# Nanobody substitutions against an actinomycete ester cyclase

Target, an ester cyclase from Actinomycetes: MTQATELYDKWIRAWNGEMDLIDEIISPDFHFHPTNEESGEDYSGRDGVRKMITSSRTLFTPITFSIEIDPIIQGDLLAARWIGEGQYAGGFPGATAEPGTRVRFSAIDILRFKDGKFIEYWHNADDLTFMSSIGAVSFNG

Starting nanobody (both chains numbered sequentially): QVQLQESGGGLVQAGGSLRLSCAASGSTDDIIWMGWYRQAPGKQREFVAISYLYLLNYAGSVKGRFTISRDNAKNTVYLQMNSLEPEDTAVYYCNVGKGRQQYWGQGTQVTVSA

The two are predicted to dock like this:
């Protein structure tokens, strides 16, 4: 098992709530590359990763993330596909679904690693599936 | 506790623009999302826009005309409202999520005249 594969396993464990792993696997120089610059969110460093994970997990009670496709590694980059599955906690603005509504969505992570830690993160999730499952958007609107 | 202060409302002619601001103060470290709702006279409060993580979402009626943005250093969310229509007349409320709690501003009036 490669060092990058071990890092990614711990990354998923951190997303599943093992937050102590963040100091071990995340560089202080970590930088997240948002797809939407207008969001204004800054997810730099270890604290940025903590905020990203806790903000995401708060929408669900519960949520579990699992690796669907094991990491593909080229040089200092890895890419992997995961599934998030759980139940909506309620309270998301614009959503019409009741708390407890089942959700399942996928994403691809791209992560750069250096010196045994992740230093850069690109992320694309199927946000449309997630948001439509909780009634935050409509295809027929 | 989170305190919210909206500003930027007013009277504007149709086709005009306004920029709303909402500054959050108090225990802001665990704010998860910031957004806007509005309530027109005699209607229910309705969703306008949200900023959550890297996601921005809009009500269909304002999409393409309104833009939400955040300045995390100031704990402030903005709503740039362009191409305003009389139907946009409402009290606009700032809304933030902290943990599983929600907080609401007192609202700022936006009036769009023909």
């Amino acid at each position: 098992m490669t060092q990058a594969t071990e890092l990614y396993d711990k990354w998923i464990r951190a997303w599943n709530g093992e937050m102590d792993l963040i100091d071990e696997i995340i560089s202080p120089d970590f930088h997240f590359h948002p797809t939407n610059e207008e969001s204004g969110e800054d997810y730099s460093g270890r604290d940025g990763v903590r905020k990203m994970i806790t903000s995401s997990r708060t929408l669900f009670t519960p949520i579990t993330f699992s690796i669907e496709i094991d990491p593909i590694i080229q040089g200092d980059l890895l890419a992997a596909r995961w599934i998030g599955e759980g139940q909506y906690a309620g309270g998301f603005p614009g959503a019409t679904a009741e708390p407890g509504t089942r959700v399942r969505f996928s994403a691809i992570d791209i992560l750069r690693f250096k010196d045994g830690k992740f230093i850069e993160y690109w992320h694309n999730a199927d946000d449309l599936t997630f948001m439509s499952s909780i009634g935050a958007v409509s295809f027929n609107g | 506790q989170v305190q919210l202060q909206e500003s930027g409302g007013g009277l504007v002619q149709a086709g005009g623009s306004l920029r709303l601001s909402c500054a959050a103060s108090g225990s802001t470290d665990d704010i998860i999302w910031m957004g806007w709702y509005r309530q027109a006279p005699g209607k229910q409060r309705e969703f306008v826009a949200i900023s959550y993580l890297y996601l921005l979402n809009y009500a269909g009626s304002v999409k393409g005309r309104f833009t939400i943005s955040r300045d995390n250093a100031k704990n402030t969310v903005y709503l740039q409202m362009n191409s305003l229509e009389p139907e946009d007349t409402a009290v606009y409320y700032c809304n933030v999520g902290k943990g599983r709690q929600q907080y609401w501003g007192q609202g700022t009036q936006v009036t769009v005249s023909a």

All structures and binding outcomes here are computed predictions, and none comes from an assay.

## Ile32Asp

The binder's Ile32, in CDR1, rests against the target's helical Ser55 and Thr58. Ile32Asp is predicted to be a non-event for binding. Aspartate forms a salt bridge with target Lys51 and a hydrogen bond with Ser55, which may offset the lost packing. The starting design remains the running best.

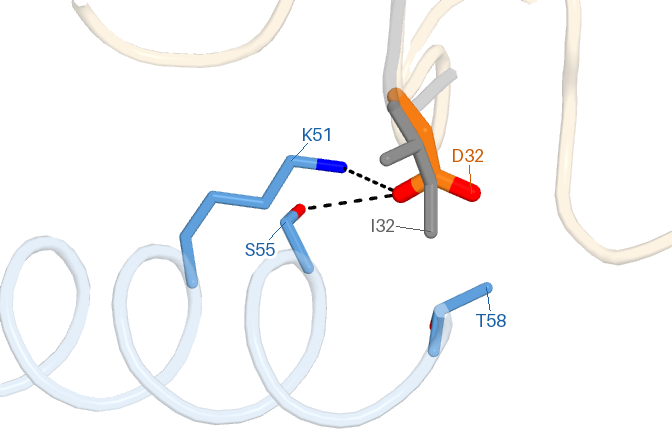
Ile32Asp near Lys51, Ser55 and Thr58, with the old side chain gray, the new one orange and target residues blue. Only one of the repeated predictions is pictured each time, with dashes for its possible hydrogen bonds; only those that persist from model to model count as bonds in the text.

## Tyr52Val

In CDR2, the binder's Tyr52 lies against target Ser55, Leu59 and Phe92 and hydrogen-bonds to the Ser55 backbone. The Tyr52Val mutant is predicted to bind far less strongly than the running best. It cannot be placed reliably on the target, probably because valine is too short to replace the ring and lacks its hydroxyl.

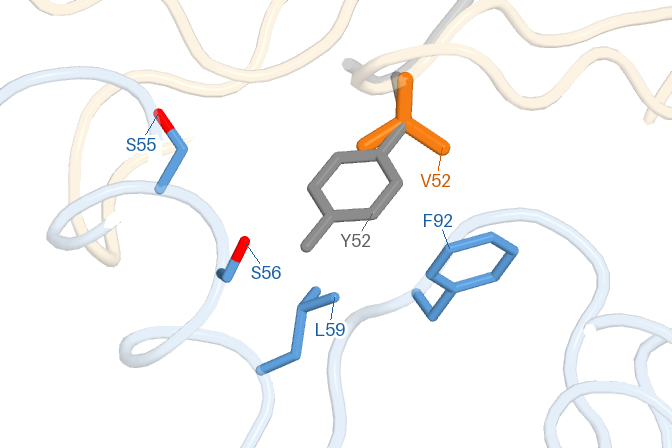
Tyr52Val with target Ser55, Ser56, Leu59 and Phe92.

## Gly99Gln

The binder's Gly99, in CDR3, only grazes target Thr58. The Gly99Gln mutant is expected to perform on par with the running best. Glutamine makes the same marginal contact, so its side chain apparently adds little.

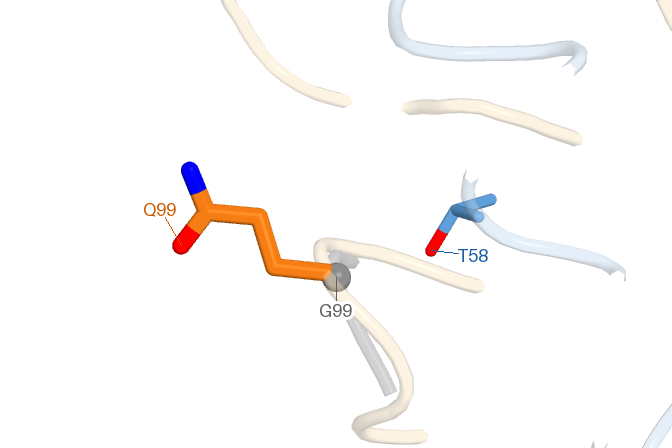
Gly99Gln beside target Thr58.

## Leu55His

The binder's Leu55, in CDR2, sits against target Asp127. Predicted affinity following Leu55His turns out far lower. No dependable binding arrangement emerges, and a rigid, polar ring may fit poorly in the space leucine occupies.

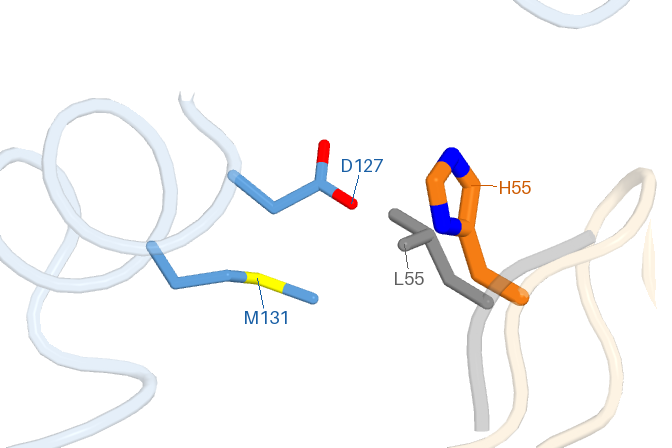
Leu55His with target Asp127 and Met131.

## Ile32Leu and Tyr52Phe

This mutant changes the binder's Ile32, which touches target Ser55 and Thr58, and Tyr52, which bridges Ser55, Leu59 and Phe92. With both substitutions in place, the model suggests weaker binding. Leu32 keeps its predecessor's contacts, whereas Phe52 retains Leu59 and Phe92 but loses Ser55. The missing hydroxyl is a likely cause, though neither substitution is tested alone.

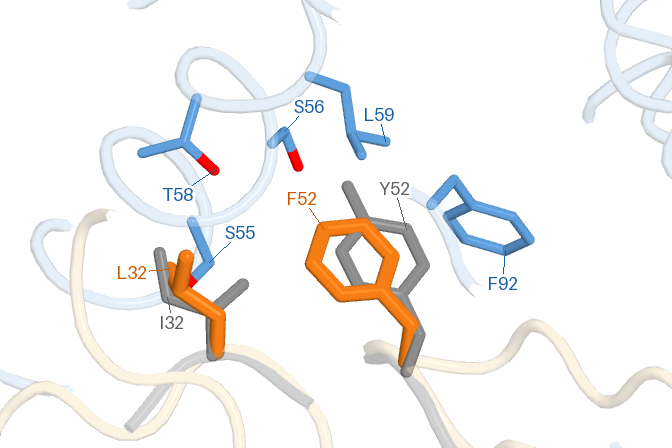
Tyr52Phe and Ile32Leu with target Ser55, Thr58, Leu59 and Phe92.

## Leu56Phe and Tyr58Trp

In CDR2, the binder's Leu56 touches target Asn36, Glu38 and Ser39, while Tyr58 makes no lasting contact. Compared with the running best, the double mutant shows a predicted loss of affinity. Phe56 gives up Glu38, Trp58 finds no partner, and binder Asn72 loses its hydrogen bond to the target's Gly40 backbone. Added bulk at either position may shift the loop.

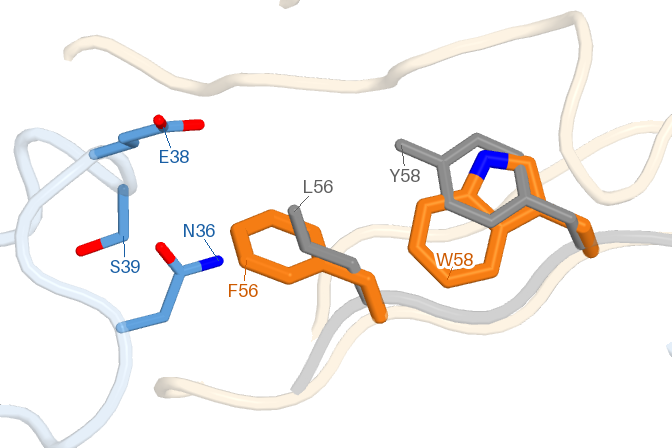
Leu56Phe and Tyr58Trp with target Asn36, Glu38 and Ser39.

## Leu53Gln

The binder's Leu53, in CDR2, nestles against target Tyr43, Ser55 and Ser56. Leu53Gln is a predicted gain for binding and is carried forward. Glutamine keeps the Tyr43 contact and hydrogen-bonds to both serines and the Met52 backbone, while its own backbone bonds to Ser39. An amide apparently suits this hydroxyl-lined site, even though binder Tyr54 loses its hold on target His123.

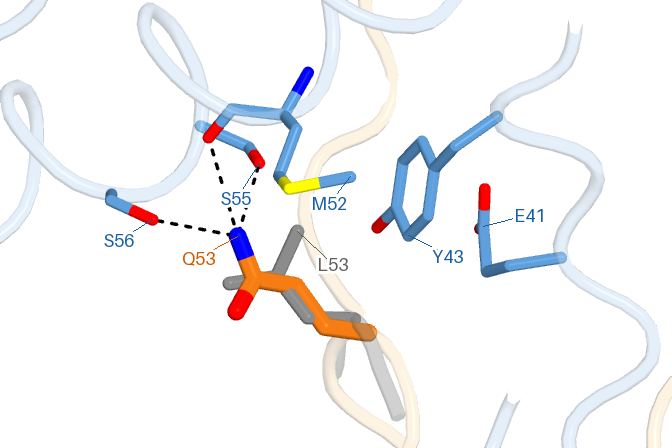
Leu53Gln with target Tyr43, Met52, Ser55 and Ser56.

## Tyr54Met

The binder's Tyr54 now meets target Phe32, Pro34 and Tyr43, and its backbone hydrogen-bonds to Asn36. The Tyr54Met mutant is predicted to bind more strongly and becomes the running best. Methionine preserves these contacts and adds Glu41. Its flexible chain may follow this largely nonpolar surface more easily than a ring does.

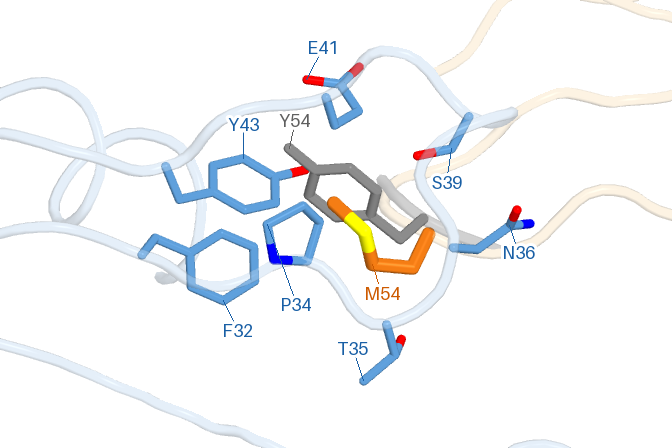
Tyr54Met with target Phe32, Pro34, Asn36, Glu41 and Tyr43.

## Ser51Asn

The binder's Ser51, in CDR2, just brushes target Ser39. In the model, Ser51Asn performs on par with the running best and is not retained. Asparagine hydrogen-bonds to the Ser39 backbone, but binder Arg70 comes close to the similarly charged target Lys51, possibly cancelling the benefit.

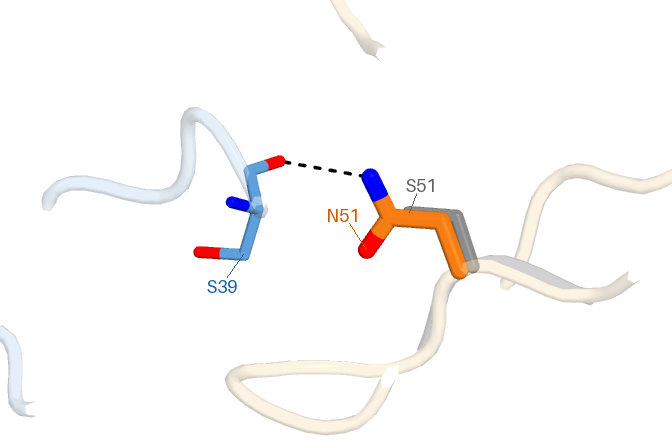
Ser51Asn beside target Ser39.

## Ile31Gly and Asn57Asp

The binder's Ile31, in CDR1, skims target Lys51. Asn57, in CDR2, touches Met131 and hydrogen-bonds to the Ala136 backbone. Computed affinity following both substitutions turns out far lower. Gly31 and Asp57 make only glancing contacts, and binder Arg100 lets go of target Thr58, although binder Asp30 and Trp33 gain packing. Aspartate cannot donate a hydrogen bond as asparagine does, and glycine may loosen CDR1, so either could be responsible.

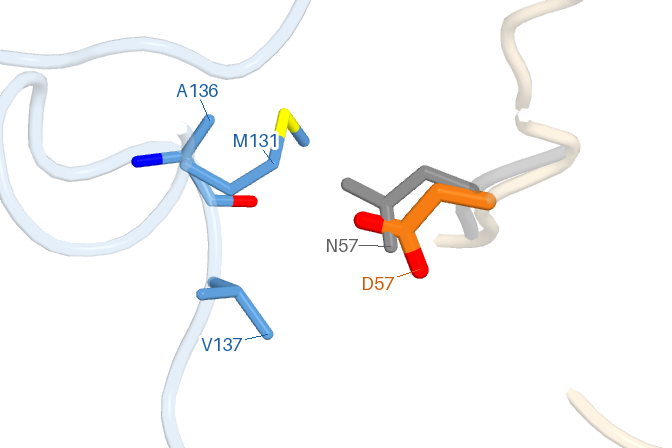
Asn57Asp with target Met131, Ala136 and Val137.

## Met34Arg and Ile50Val

The binder's Met34, in CDR1, has no persistent target partner, while Ile50, in CDR2, lies against target Phe92 and Pro93. With both substitutions, the binder is expected to bind better, and it becomes the running best. Val50 keeps the nonpolar contacts, and Arg34 forms a salt bridge with target Glu41 despite nearing Lys51. Binder Arg70 also gains contacts with Ser39 and Glu41. A firmer grip around Glu41 may explain the gain, but the substitutions cannot be credited separately.

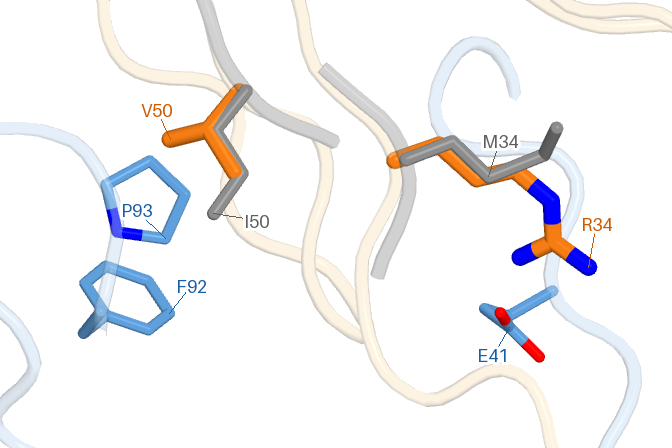
Ile50Val and Met34Arg with target Glu41, Phe92 and Pro93.

## Gln53Leu

The binder's Gln53 touches target Tyr43 and hydrogen-bonds to Met52, Ser55 and Ser56. Relative to the running best, Gln53Leu shows a predicted loss of affinity. Leucine touches the same residues without the hydrogen bonds, and binder Met54 loses target Glu41. This reversal supports the value of a polar side chain here.

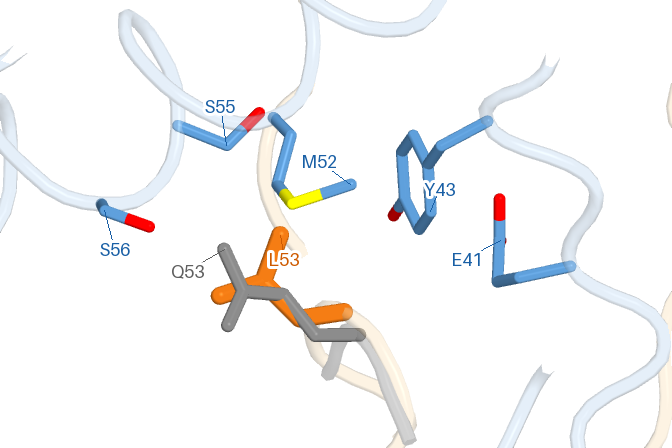
Gln53Leu with target Glu41, Tyr43, Met52, Ser55 and Ser56.

## Val50Asp

The binder's Val50 leans on the target's loop residues Phe92 and Pro93. Val50Asp is a predicted loss for binding. Aspartate keeps only Pro93, and the salt bridge from binder Arg34 to target Glu41 disappears. A carboxylate is probably costly to bury against this hydrophobic patch.

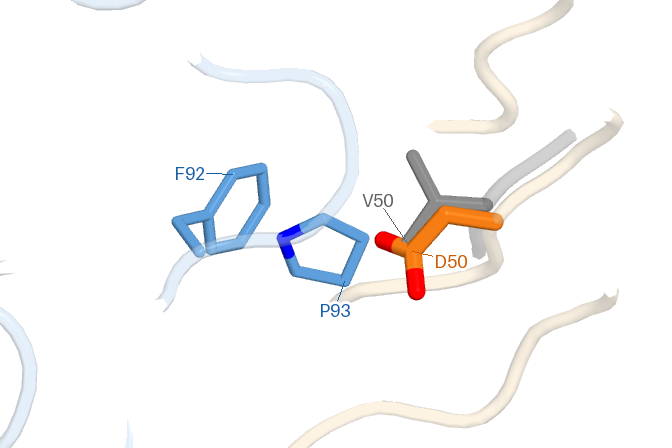
Val50Asp with target Phe92 and Pro93.

## Gln53Leu and Arg100Gly

The binder's Gln53 bonds to target Met52, Ser55 and Ser56, while Arg100, in CDR3, bonds to the Thr58 and Phe60 backbones and touches Ala89. This mutant is predicted to bind less strongly than the running best. Leu53 offers only packing, and Gly100 has no regular partner. Since Gln53Leu is unfavorable by itself, the cost of removing arginine remains uncertain.

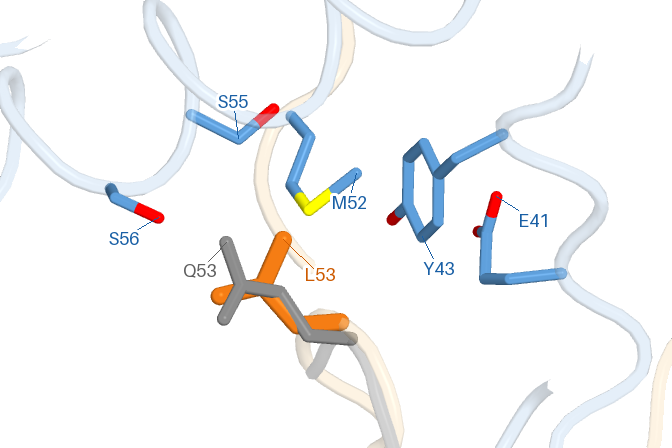
Gln53Leu with target Tyr43, Met52, Ser55 and Ser56.

## Leu55Tyr

The binder's Leu55 now contacts both Asp127 and Met131 of the target. The Leu55Tyr mutant is expected to perform worse than the running best. Tyrosine trades Asp127 for Phe92, and binder Asn57 loses contact with Met131. Taken with the histidine result, this suggests that rings fit the site less well than leucine.

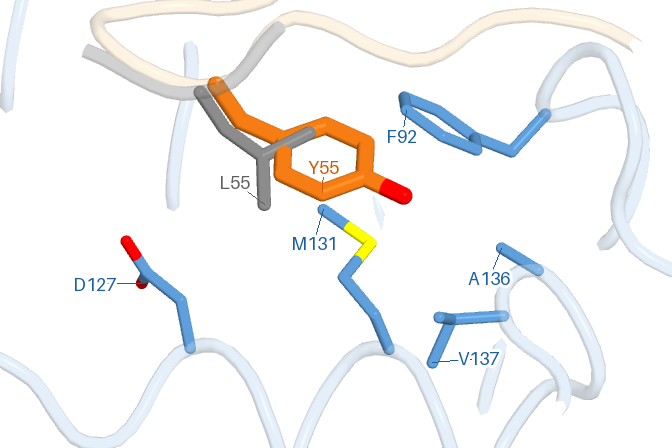
Leu55Tyr with target Phe92, Asp127 and Met131.

## Gln102Asn

The binder's Gln102, in CDR3, hydrogen-bonds to the backbone of target Gly91. Predicted affinity following Gln102Asn turns out essentially unchanged, and glutamine stays. The shorter amide loses the bond, while binder Trp33 gains contact with target Leu59 and Gly91. Either the bond matters little or this packing compensates.

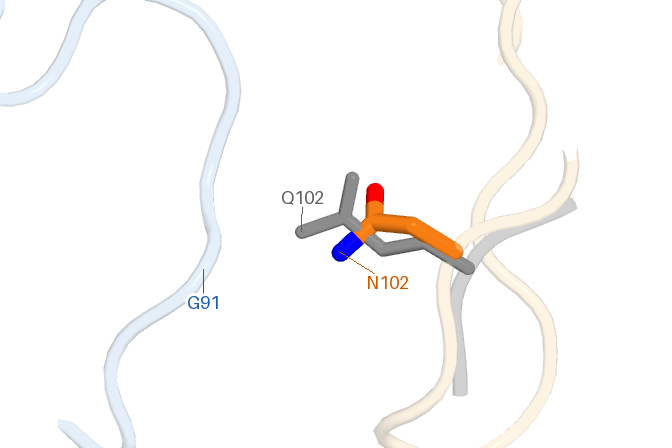
Gln102Asn beside target Gly91.

## Gln53Leu and Met54Tyr

The binder's Gln53 bonds to target Met52, Ser55 and Ser56, and Met54 touches Phe32, Pro34 and Glu41. With both starting residues restored, the model indicates weaker binding than the running best. Tyr54 hydrogen-bonds to target His123 and Asp127 but gives up Pro34, Glu41 and the backbone bond to Asn36. Leu53 again forms no hydrogen bonds, and tyrosine's new ones apparently do not repay these losses.

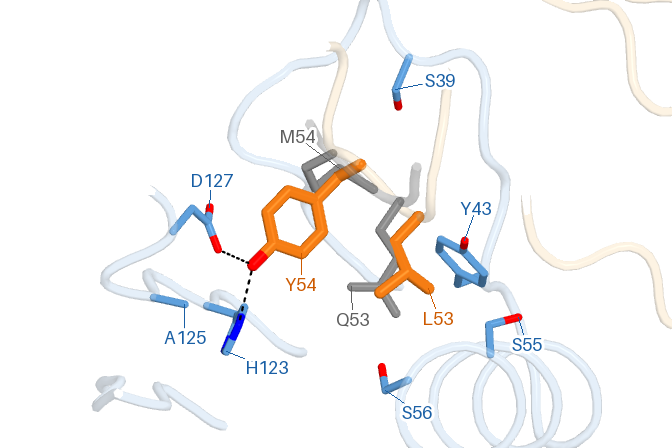
Met54Tyr and Gln53Leu with target Ser55, Ser56, His123 and Asp127.

## Arg100Tyr

The binder's Arg100 reaches target Thr58, Phe60 and Ala89. Arg100Tyr shows no appreciable change in predicted affinity and is not adopted. Tyrosine touches Thr58 and Ala89 and keeps a bond to the Phe60 backbone, so positive charge seems dispensable here. Binder Arg34 also loses both its salt bridge to target Glu41 and its proximity to Lys51, which cautions against crediting that bridge too heavily.

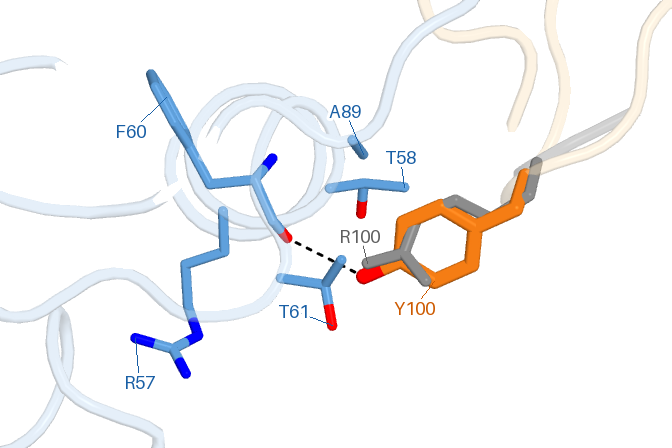
Arg100Tyr with target Thr58, Phe60 and Ala89.

## What the target asks of a binder

The best design carries Met34Arg, Ile50Val, Leu53Gln and Tyr54Met and is predicted to bind far better than the starting nanobody.

Final sequence: QVQLQESGGGLVQAGGSLRLSCAASGSTDDIIWRGWYRQAPGKQREFVAVSYQMLLNYAGSVKGRFTISRDNAKNTVYLQMNSLEPEDTAVYYCNVGKGRQQYWGQGTQVTVSA

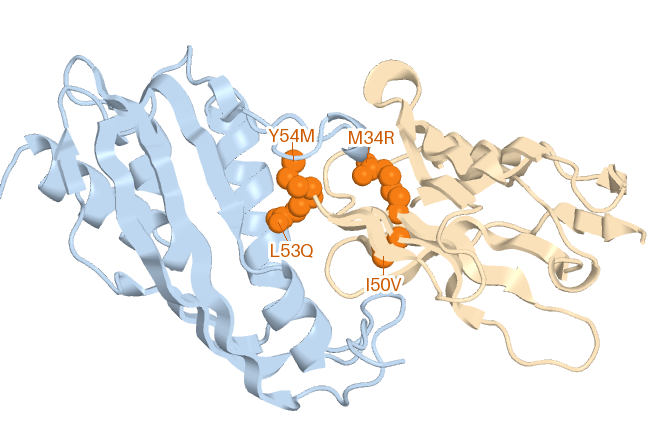
The final complex, with the target pale blue, the binder pale orange and side chains that differ from the start as orange spheres.

The predictions favor an interface centered on the binder's CDR2. They call for tyrosine at 52, spanning target Ser55, Leu59 and Phe92, and for glutamine at 53, hydrogen-bonding to the Met52–Ser56 stretch of helix. Flexible methionine suits position 54 beside target Phe32 and Pro34, and leucine suits 55 beside Asp127 and Met131. Position 50 prefers a nonpolar side chain, joining binder Trp33, Tyr37 and Phe47 around target Pro93. Binder Arg34 and Arg70 complement target Glu41, although Arg34's separate contribution is unproven.

At the binder's periphery, positions 32, 51, 99, 100 and 102 each tolerate a substitution without predicted gain. The predictions argue against shrinking Tyr52, placing leucine at 53, rings at 55 or negative charge at 50. Binder Leu56 and Asn57 are also best kept, though that evidence comes only from double mutants.